Scientist: How does an antibody grip a surface where small hydrophobic patches lie among exposed backbone and charged side chains? That is the problem at this site on the bacterial ribonuclease VapC.

The target sequence is: MKYLLDTCTVSDFVKGQPGVMARIKALSPRQIVVSALTRMEIDYGLALNSERARKLTPVLDAFFSVVSTVPFDEADARATAAIRAALKSKGQPIGAYDAVIAGTAVARGLIVVTSNVGEFHRVSGLQVENWR

The starting antibody Fv is: VH: QVQLKESGPGLVAPSQSLSITCTVSGFSLTDYGVHWVRQPPGKGLEWLGVIFAHGVTNYNSALMSRLSINRDNSKSQVFLKLNSLQTDDTAIYYCARGLPNRPYILAYWGQGTLVTVSA VL: DIQMTQSPASLSASVGETVTITCRASENVDGNLAWYQHKQGKSPQLLVYNADNLAEGVPSRFSGSGSGTQFSLKINSLQPEDFGSYYCQHTFSNPVTFGGGTKLEIK

In silico complex, binder last:
């Protein structure tokens, strides 16, 4: 089982947040993954700001050279749909991107690492940590 | 009061299929997932899989080609099916419920049901 | 798959003694480890989760420790009800796996 870092946690790492840095350094890179959605969000942020892209690309390239990106495939999609339907039926919907991350983590038995734990705690079968 | 109880066939022939029912009370299957664990005679515990509250299933990869977990929420029942039985599938089969935020930590267990696979 | 190796496989001890059971993971599982007690004729019971958190209702004479690949369950001042089998379990990856068990017998 591996840790699935969300965009906020990757951003915290790039900014040198002490808790996130300590946890990442204590783990093997093989125990850390990101979703394709997180890669999309990071790439989008860099596409919006060329000066920030120039500063951060070396750090992000080094990070992604050792941390795997998990694809979003059929099993992840089925889990995401099930989670969204269950939460909607209970009147407790979560954001679409959070649902994708939760579905990927549940389908693959991953632990979600995020600083925004509130919505993820609504998802049955999901382990959530905050490394800050 | 959370309770889980397994009901199985007792004796099954090789190459046939095993079906076991876990009947739960004190919680709703739409709120909590249910796990299956077995213990072969003289051996340790083996996790088989889970069906979560939202219906997503995860299986032990060693068994996933032969294993399925289904449920009927209205009857508070979870079903284990294991196909193509061999004698080494003989075990006590348990169902168990996890904690809400630690779903693989098994806080509540059934009493177990012995299934013997023999000619 | 992560393999869990428990030692010893069996242990004899007297009431009032202190015993330690160990569990080794084949890979780093961080703190993702649970301990269960399984008495003959009864269902397993959760004792410890996340390596060192005592489950609700479990006597304080039980304690867990360790991280990474090395873990221990300690039972201080054994009581008659503590005899039975003990299993560790990692919760780090699919499949979650159990150790082979330790049978604790009365001397």
């Amino acid at each position: 089982m591996k840790y699935l870092l969300d965009t906020c946690t990757v951003s915290d790492f790039v900014k040198g947040q002490p808790g996130v840095m300590a946890r990442i350094k204590a783990l093997s890179p093989r125990q850390i993954v990101v979703s394709a959605l997180t890669r999309m969000e990071i790439d989008y942020g860099l596409a919006l700001n060329s000066e920030r892209a120039r500063k951060l690309t070396p750090v992000l390239d080094a990070f992604f050279s050792v941390v795997s990106t998990v694809p979003f495939d059929e099993a992840d999609a089925r889990a995401t749909a099930a989670i969204r339907a269950a939460l909607k039926s209970k009147g407790q919907p979560i954001g679409a991107y959070d649902a994708v991350i939760a579905g990927t983590a549940v389908a693959r038995g991953l632990i979600v690492v995020t600083s925004n734990v509130g919505e993820f705690h609504r998802v049955s079968g999901l382990q959530v940590e905050n490394w800050r | 009061q959370v309770q889980l109880k397994e009901s199985g066939p007792g004796l099954v022939a090789p190459s046939q299929s095993l079906s076991i029912t876990c009947t739960v009370s004190g919680f709703s299957l739409t709120d909590y997932g249910v796990h299956w664990v077995r213990q072969p005679p003289g051996k340790g515990l083996e996790w088989l899989g889970v069906i979560f509250a939202h219906g997503v299933t995860n299986y032990n990869s060693a068994l996933m080609s032969r294993l399925s977990i289904n449920r009927d929420n209205s009857k508070s029942q979870v079903f284990l099916k294991l196909n193509s039985l061999q004698t080494d599938d003989t075990a006590i089969y348990y169902c168990a419920r996890g904690l809400p935020n630690r779903p693989y930590i098994l806080a509540y267990w059934g009493q177990g049901t012995l299934v013997t696979v023999s000619a | 798959d992560i393999q869990m190796t428990q030692s010893p496989a069996s242990l004899s001890a007297s009431v009032g003694e202190t015993v330690t059971i160990t569990c080794r993971a084949s890979e780093n599982v961080d703190g993702n480890l649970a301990w269960y007690q399984h008495k003959q004729g009864k269902s397993p019971q959760l004792l410890v989760y996340n390596a060192d958190n005592l489950a609700e209702g479990v006597p304080s004479r039980f304690s867990g420790s360790g991280s990474g690949t090395q873990f221990s369950l300690k039972i201080n001042s054994l009581q008659p009800e503590d005899f039975g089998s003990y299993y560790c379990q990692h919760t780090f990856s699919n499949p979650v796996t159990f150790g082979g068990g330790t049978k604790l017998e009365i001397k």

Colleague: All the structures and binding effects I describe come from prediction, with no laboratory measurement behind them. H: and L: mark the binder's heavy and light chains, each numbered sequentially, and target residues have no prefix.

Initially, H:F52, H:H54 and H:V56 in CDR-H2 cover a patch including I83, V106, S124 and G125, while L:F92 in CDR-L3 rests against Y3. Salt bridges join H:D31 to K90 and L:D30 to R23. Each step is made on, and compared with, the best design so far, which I call the reference.

Scientist: True or false: relative to the starting design, H:F52Y would favor binding.

Colleague: False; it is predicted to disfavor binding strongly. Tyrosine still lies against V106 and G125, but nearby H:H54 loses its contact with A82. The added hydroxyl may be hard to accommodate on a patch suited to a nonpolar ring. The starting design remains the reference.

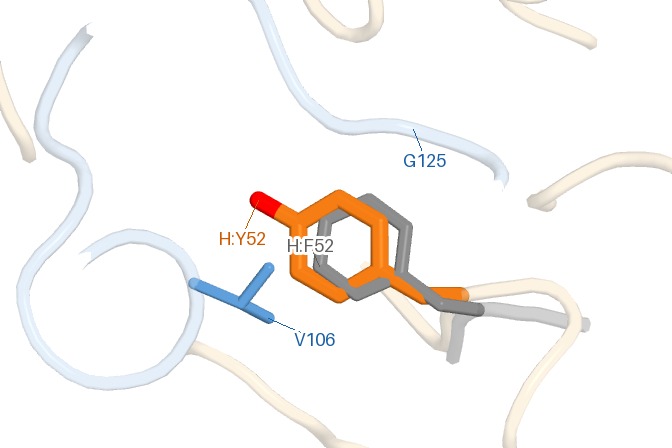
H:F52Y beside V106 and G125, with the old side chain gray, the new one orange and target residues blue. Each close-up shows one of several predicted models, with close polar atoms joined by dashes; the description keeps to bonds found in a majority of the models.

Scientist: What's the likely effect of H:A53G with H:P100K?

Colleague: Likely a gain in binding, so both edits enter the reference. H:A53 only grazes S124, whereas glycine makes a backbone hydrogen bond to it. In CDR-H3, H:P100 has no steady contact, and lysine brushes H121, G125 and L126. Q127 exchanges a hydrogen bond with L:T91 for one with L:N32, and H:H54 leaves A82. Both edits loosen the backbone, which may help the loops settle, but their contributions cannot be separated.

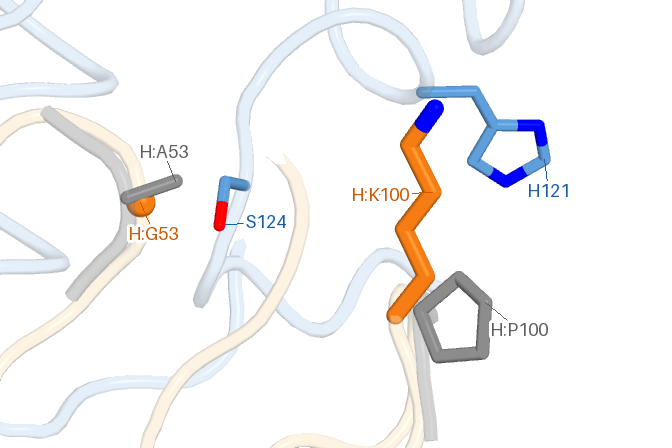
H:A53G and H:P100K with H121 and S124.

Scientist: Consider H:F52Y on this new reference. Does it raise, lower or preserve binding?

Colleague: It lowers predicted binding, so phenylalanine stays. The ring keeps V106 and G125, H:H54 gains contact with V106, and H:K100 forms a backbone hydrogen bond with G125. Those additions don't explain the loss, though a second setback suggests that the hydroxyl itself is unwelcome.

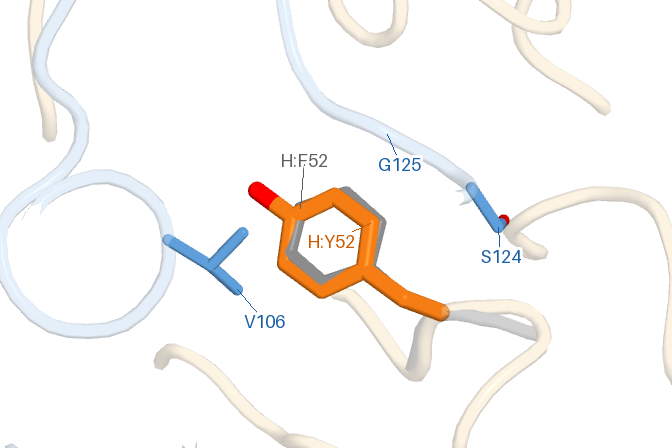
H:F52Y with V106, S124 and G125.

Scientist: Tell me whether pairing H:F52Y with L:F92Y affects binding.

Colleague: It seems to: modelled binding weakens, and neither edit is kept. L:F92 lies against Y3 and I111. Tyrosine there retains Y3, trades I111 for K2 and hydrogen-bonds to Q31. H:Y52 keeps the usual partners, and CDR-H3 adds hydrogen bonds to the backbone of G125 and H121. Since H:F52Y is unfavorable alone, I can only say that the light-chain edit fails to rescue it.

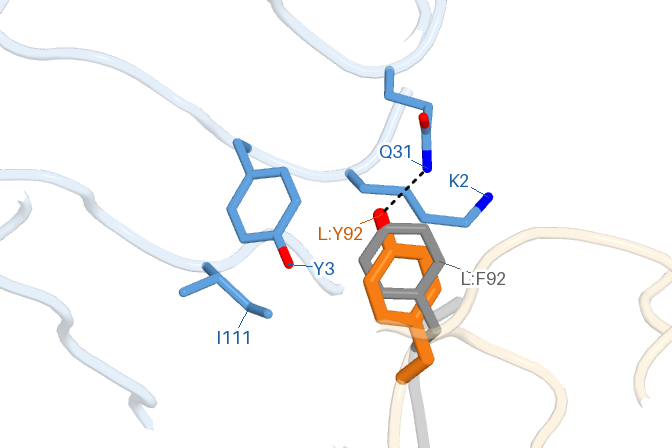
L:F92Y among K2, Y3, Q31 and I111.

Scientist: Does a variant with H:Y32S and H:F52L gain or lose affinity against the reference?

Colleague: It loses a great deal of predicted affinity. In CDR-H1, either residue at H:32 only skims S124. Leucine at H:52, however, scarcely reaches V106 and G125, and the bond from L:N32 to Q127 disappears. A flat ring probably covers glycine's exposed backbone better than a branched side chain does, although H:Y32S may share the blame.

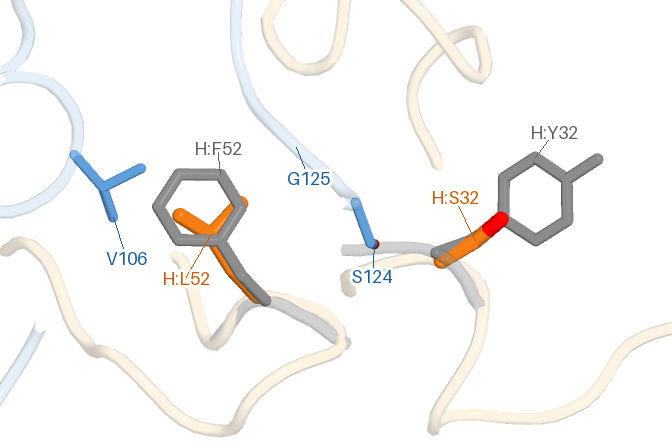
H:F52L and H:Y32S near V106, S124 and G125.

Scientist: True or false: H:N58L with L:E27W would favor binding.

Colleague: False; the pair is expected to disfavor it sharply. H:N58 hydrogen-bonds to the backbone of V106, which leucine's side chain cannot do, and it leans on A107 instead. L:E27 has no stable partner, while tryptophan reaches M1 and R30. The Q127 bond also shifts from L:N32 back to L:T91. The new packing apparently does not repay the lost polar contacts, but either edit could be responsible.

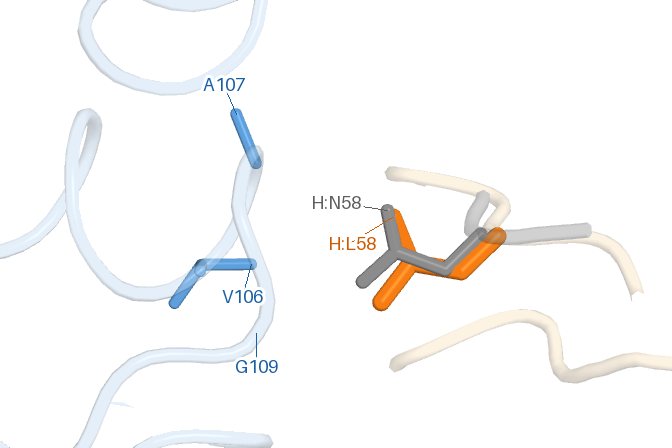
H:N58L alongside V106, A107 and G109.

Scientist: What's the likely effect of H:N101M?

Colleague: Likely no real change in binding. This CDR-H3 asparagine lightly touches H121, L126 and Q127, and methionine settles against H121. The closer contact brings no evident benefit, so the reference keeps asparagine.

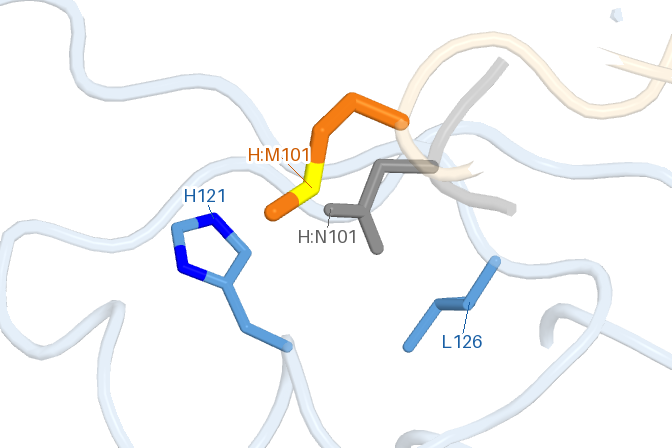
H:N101M next to H121 and L126.

Scientist: Consider H:D31E with H:P103R. Do they raise, lower or preserve binding?

Colleague: They preserve it in the prediction, and the reference stands. Glutamate keeps the negative charge and the salt bridge to K90. H:P103 in CDR-H3 sits against G125 and Q127, whereas arginine stretches along G109, L110, I111 and Q127 and hydrogen-bonds to the G109 backbone. The cost of ordering and partly burying a long charged side chain may cancel the wider contact.

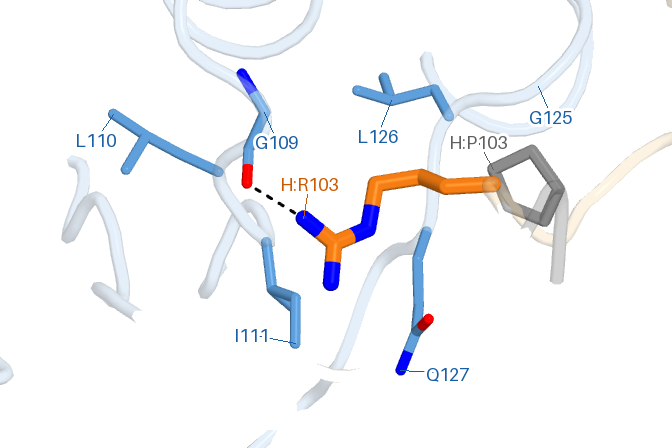
H:P103R with G109, L110, I111, G125, L126 and Q127.

Scientist: Tell me whether L:F92L affects how the antibody binds.

Colleague: It seems to: predicted binding weakens greatly. Leucine keeps I111 and gains a backbone hydrogen bond to Q127, but gives up Y3. The bonds from H:N58 to V106 and L:N32 to Q127 go too. With just one edit involved, I infer that the aromatic ring helps seat the wider interface.

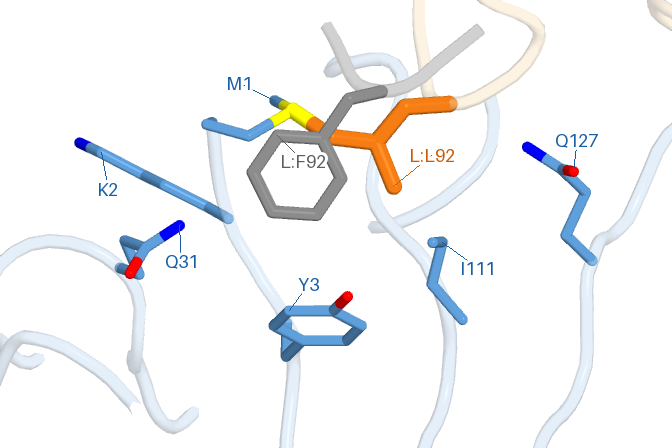
L:F92L amid M1, K2, Y3, Q31, I111 and Q127.

Scientist: Is affinity gained or lost with H:V56L and L:F92S?

Colleague: Much of the computed affinity is lost. In the reference, H:V56 fits against A79 and V106, and L:F92 against Y3 and I111. The variant cannot be placed reliably on the target, so its contacts are unknown. Serine removes the ring and leucine might crowd the valine's site, but neither effect is isolated.

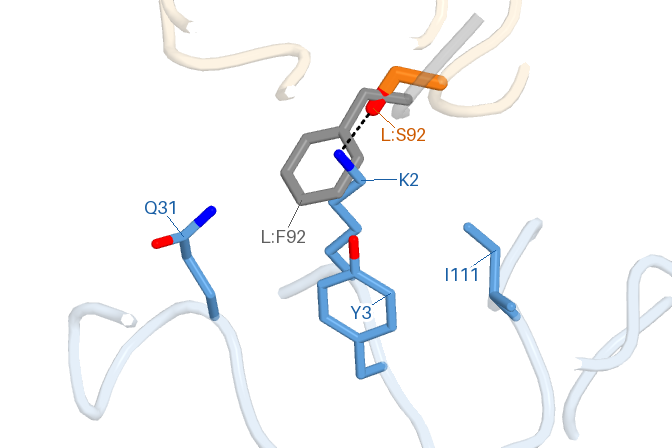
L:F92S with K2, Y3, Q31 and I111.

Scientist: True or false: relative to the reference, H:H54K would favor binding.

Colleague: False; the prediction is a large loss. The histidine nestles against I83 and S124 and hydrogen-bonds to the S124 backbone. No trustworthy binding arrangement emerges with lysine. Plausibly, a flexible chain cannot replace that compact polar ring, and its positive charge may be unwelcome near K90.

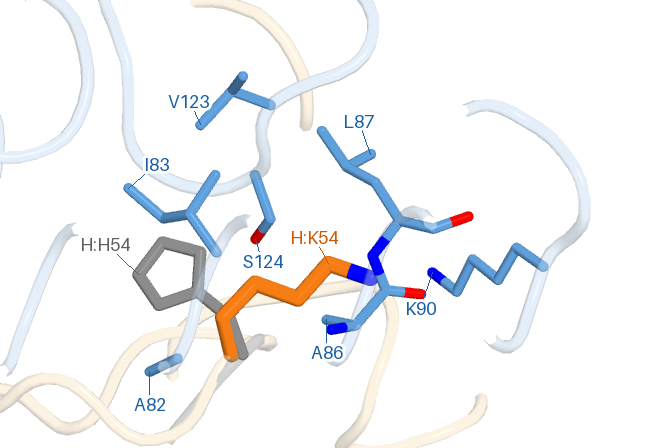
H:H54K, laid onto the earlier design's pose, with A82, I83, A86, L87, K90, V123 and S124.

Scientist: What's the likely effect of combining H:N101M and L:D30L?

Colleague: Likely a severe loss in binding, with a complex too uncertain to read contacts from. L:D30 in CDR-L1 normally hydrogen-bonds to Y3 and pairs with R23, and leucine's side chain can do neither. Because H:N101M alone changes little, losing the aspartate is the probable cause.

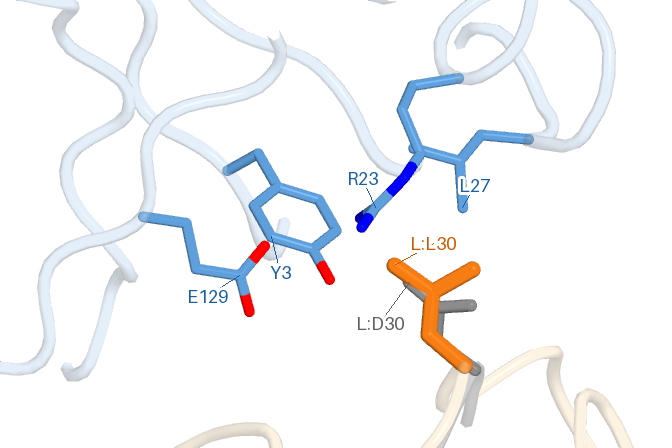
L:D30L with Y3, R23, L27 and E129.

Scientist: Consider L:N28K with L:F92L. Does binding rise, fall or hold?

Colleague: It is predicted to fall steeply. Lysine retains the backbone hydrogen bond that L:N28 makes to Q31 and adds a bond to the backbone of A26, while L:E27 gains a salt bridge to R30. Leucine at L:92 now meets K2 and Y3 but loses I111. In both variants with this leucine, it covers only part of what phenylalanine spans, which may explain why both fare poorly.

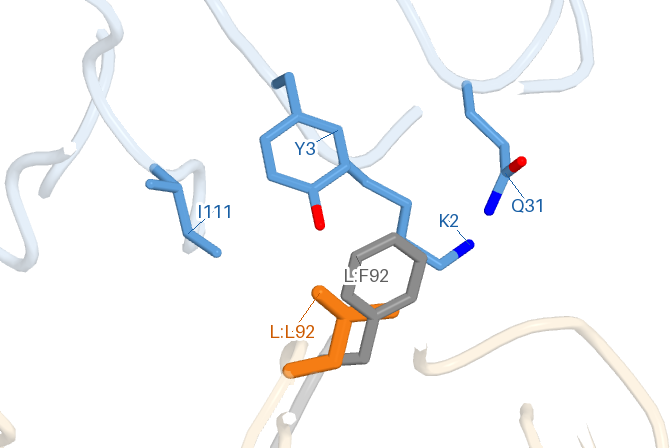
L:F92L near K2, Y3, Q31 and I111.

Scientist: Tell me whether H:I105T affects binding.

Colleague: It seems to: modelled binding improves, and the edit joins the reference. Neither isoleucine nor threonine at this CDR-H3 position has a lasting contact with the target, though L:D30 gains packing against the target's L27. A smaller, more polar residue might alter how the loop sits against the light chain, but direct contacts don't explain the gain.

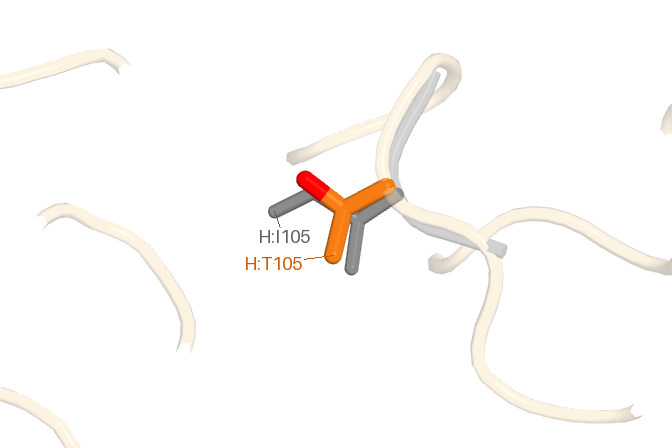
H:I105T, with no target residue close enough to be drawn.

Scientist: Against that reference, do H:G33N and L:S93N gain or lose affinity?

Colleague: They lose predicted affinity and are dropped. H:G33 grazes S124, whereas asparagine finds no steady partner, and the L:93 contact moves from M1 to K2. H:G53 loses its bond to S124 and H:H54 shifts its packing from S124 to V106. H:P103 leaves L126, although H:K100 gains a backbone bond to G125. A disturbed fit around S124 may be the cost, but I cannot assign it to one edit.

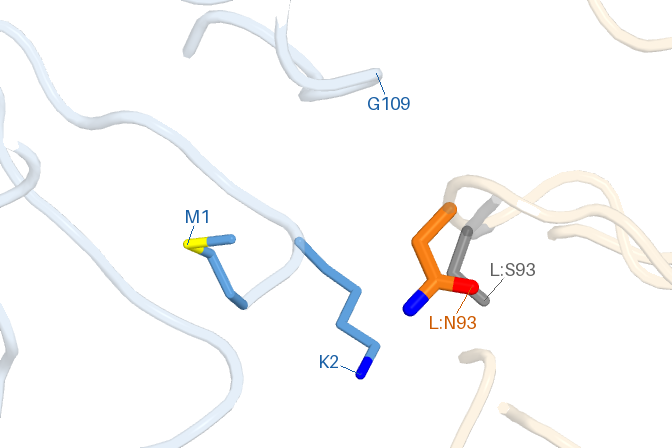
L:S93N beside M1, K2 and G109.

Scientist: True or false: H:Y32F with H:P103S would favor binding.

Colleague: False; binding is expected to be far weaker, and the variant has no dependable placement. In the reference, H:Y32 only brushes S124, while H:P103 lies across G125, L126 and Q127. Serine would give up proline's nonpolar surface and rigidity, though the missing tyrosine hydroxyl may matter too. Neither edit is kept.

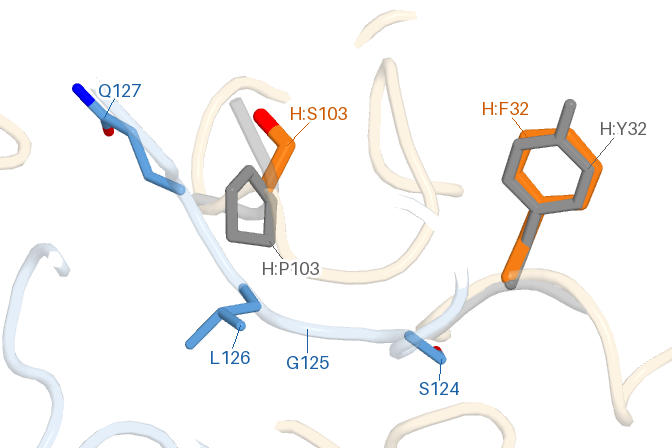
H:P103S and H:Y32F with S124, G125, L126 and Q127.

Scientist: Which design comes out best overall?

Colleague: The one carrying H:A53G, H:P100K and H:I105T. Its predicted binding is far better than the starting design's, and its interface is modelled with confidence.

Its sequence is: VH: QVQLKESGPGLVAPSQSLSITCTVSGFSLTDYGVHWVRQPPGKGLEWLGVIFGHGVTNYNSALMSRLSINRDNSKSQVFLKLNSLQTDDTAIYYCARGLKNRPYTLAYWGQGTLVTVSA VL: DIQMTQSPASLSASVGETVTITCRASENVDGNLAWYQHKQGKSPQLLVYNADNLAEGVPSRFSGSGSGTQFSLKINSLQPEDFGSYYCQHTFSNPVTFGGGTKLEIK

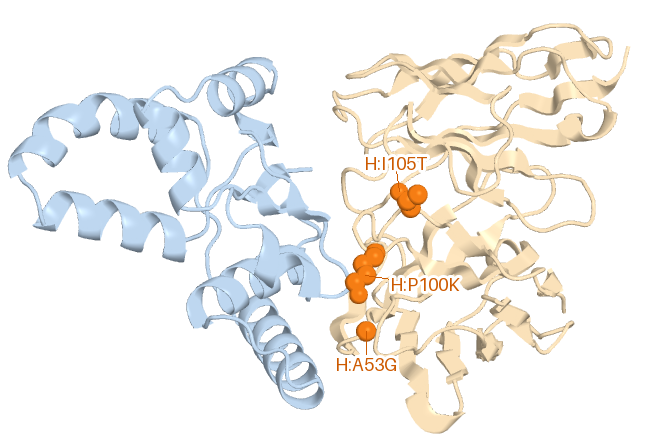
The final complex, with the target pale blue, the binder pale orange and side chains that differ from the start as orange spheres.

Scientist: What does this target want from a binder?

Colleague: The predictions favor phenylalanine at H:52 over V106 and G125, phenylalanine at L:92 spanning Y3 and I111, and histidine at H:54 against I83 and S124. They favor acidic partners for the target's positive charges: aspartate at L:30 for R23, and aspartate or glutamate at H:31 for K90. Threonine is preferred to isoleucine at H:105, away from direct contact.

On the less certain evidence of paired edits, they favor glycines at H:33 and H:53 near S124, lysine at H:100, valine at H:56 and asparagine at H:58 for the V106 backbone. At H:103, proline or arginine can pack against Q127.

They argue against tyrosine at H:52, replacing either phenylalanine with a nonaromatic residue, lysine at H:54, and leucine in place of the polar contacts at L:30 or H:58. Extra contacts alone are no assurance of better predicted binding.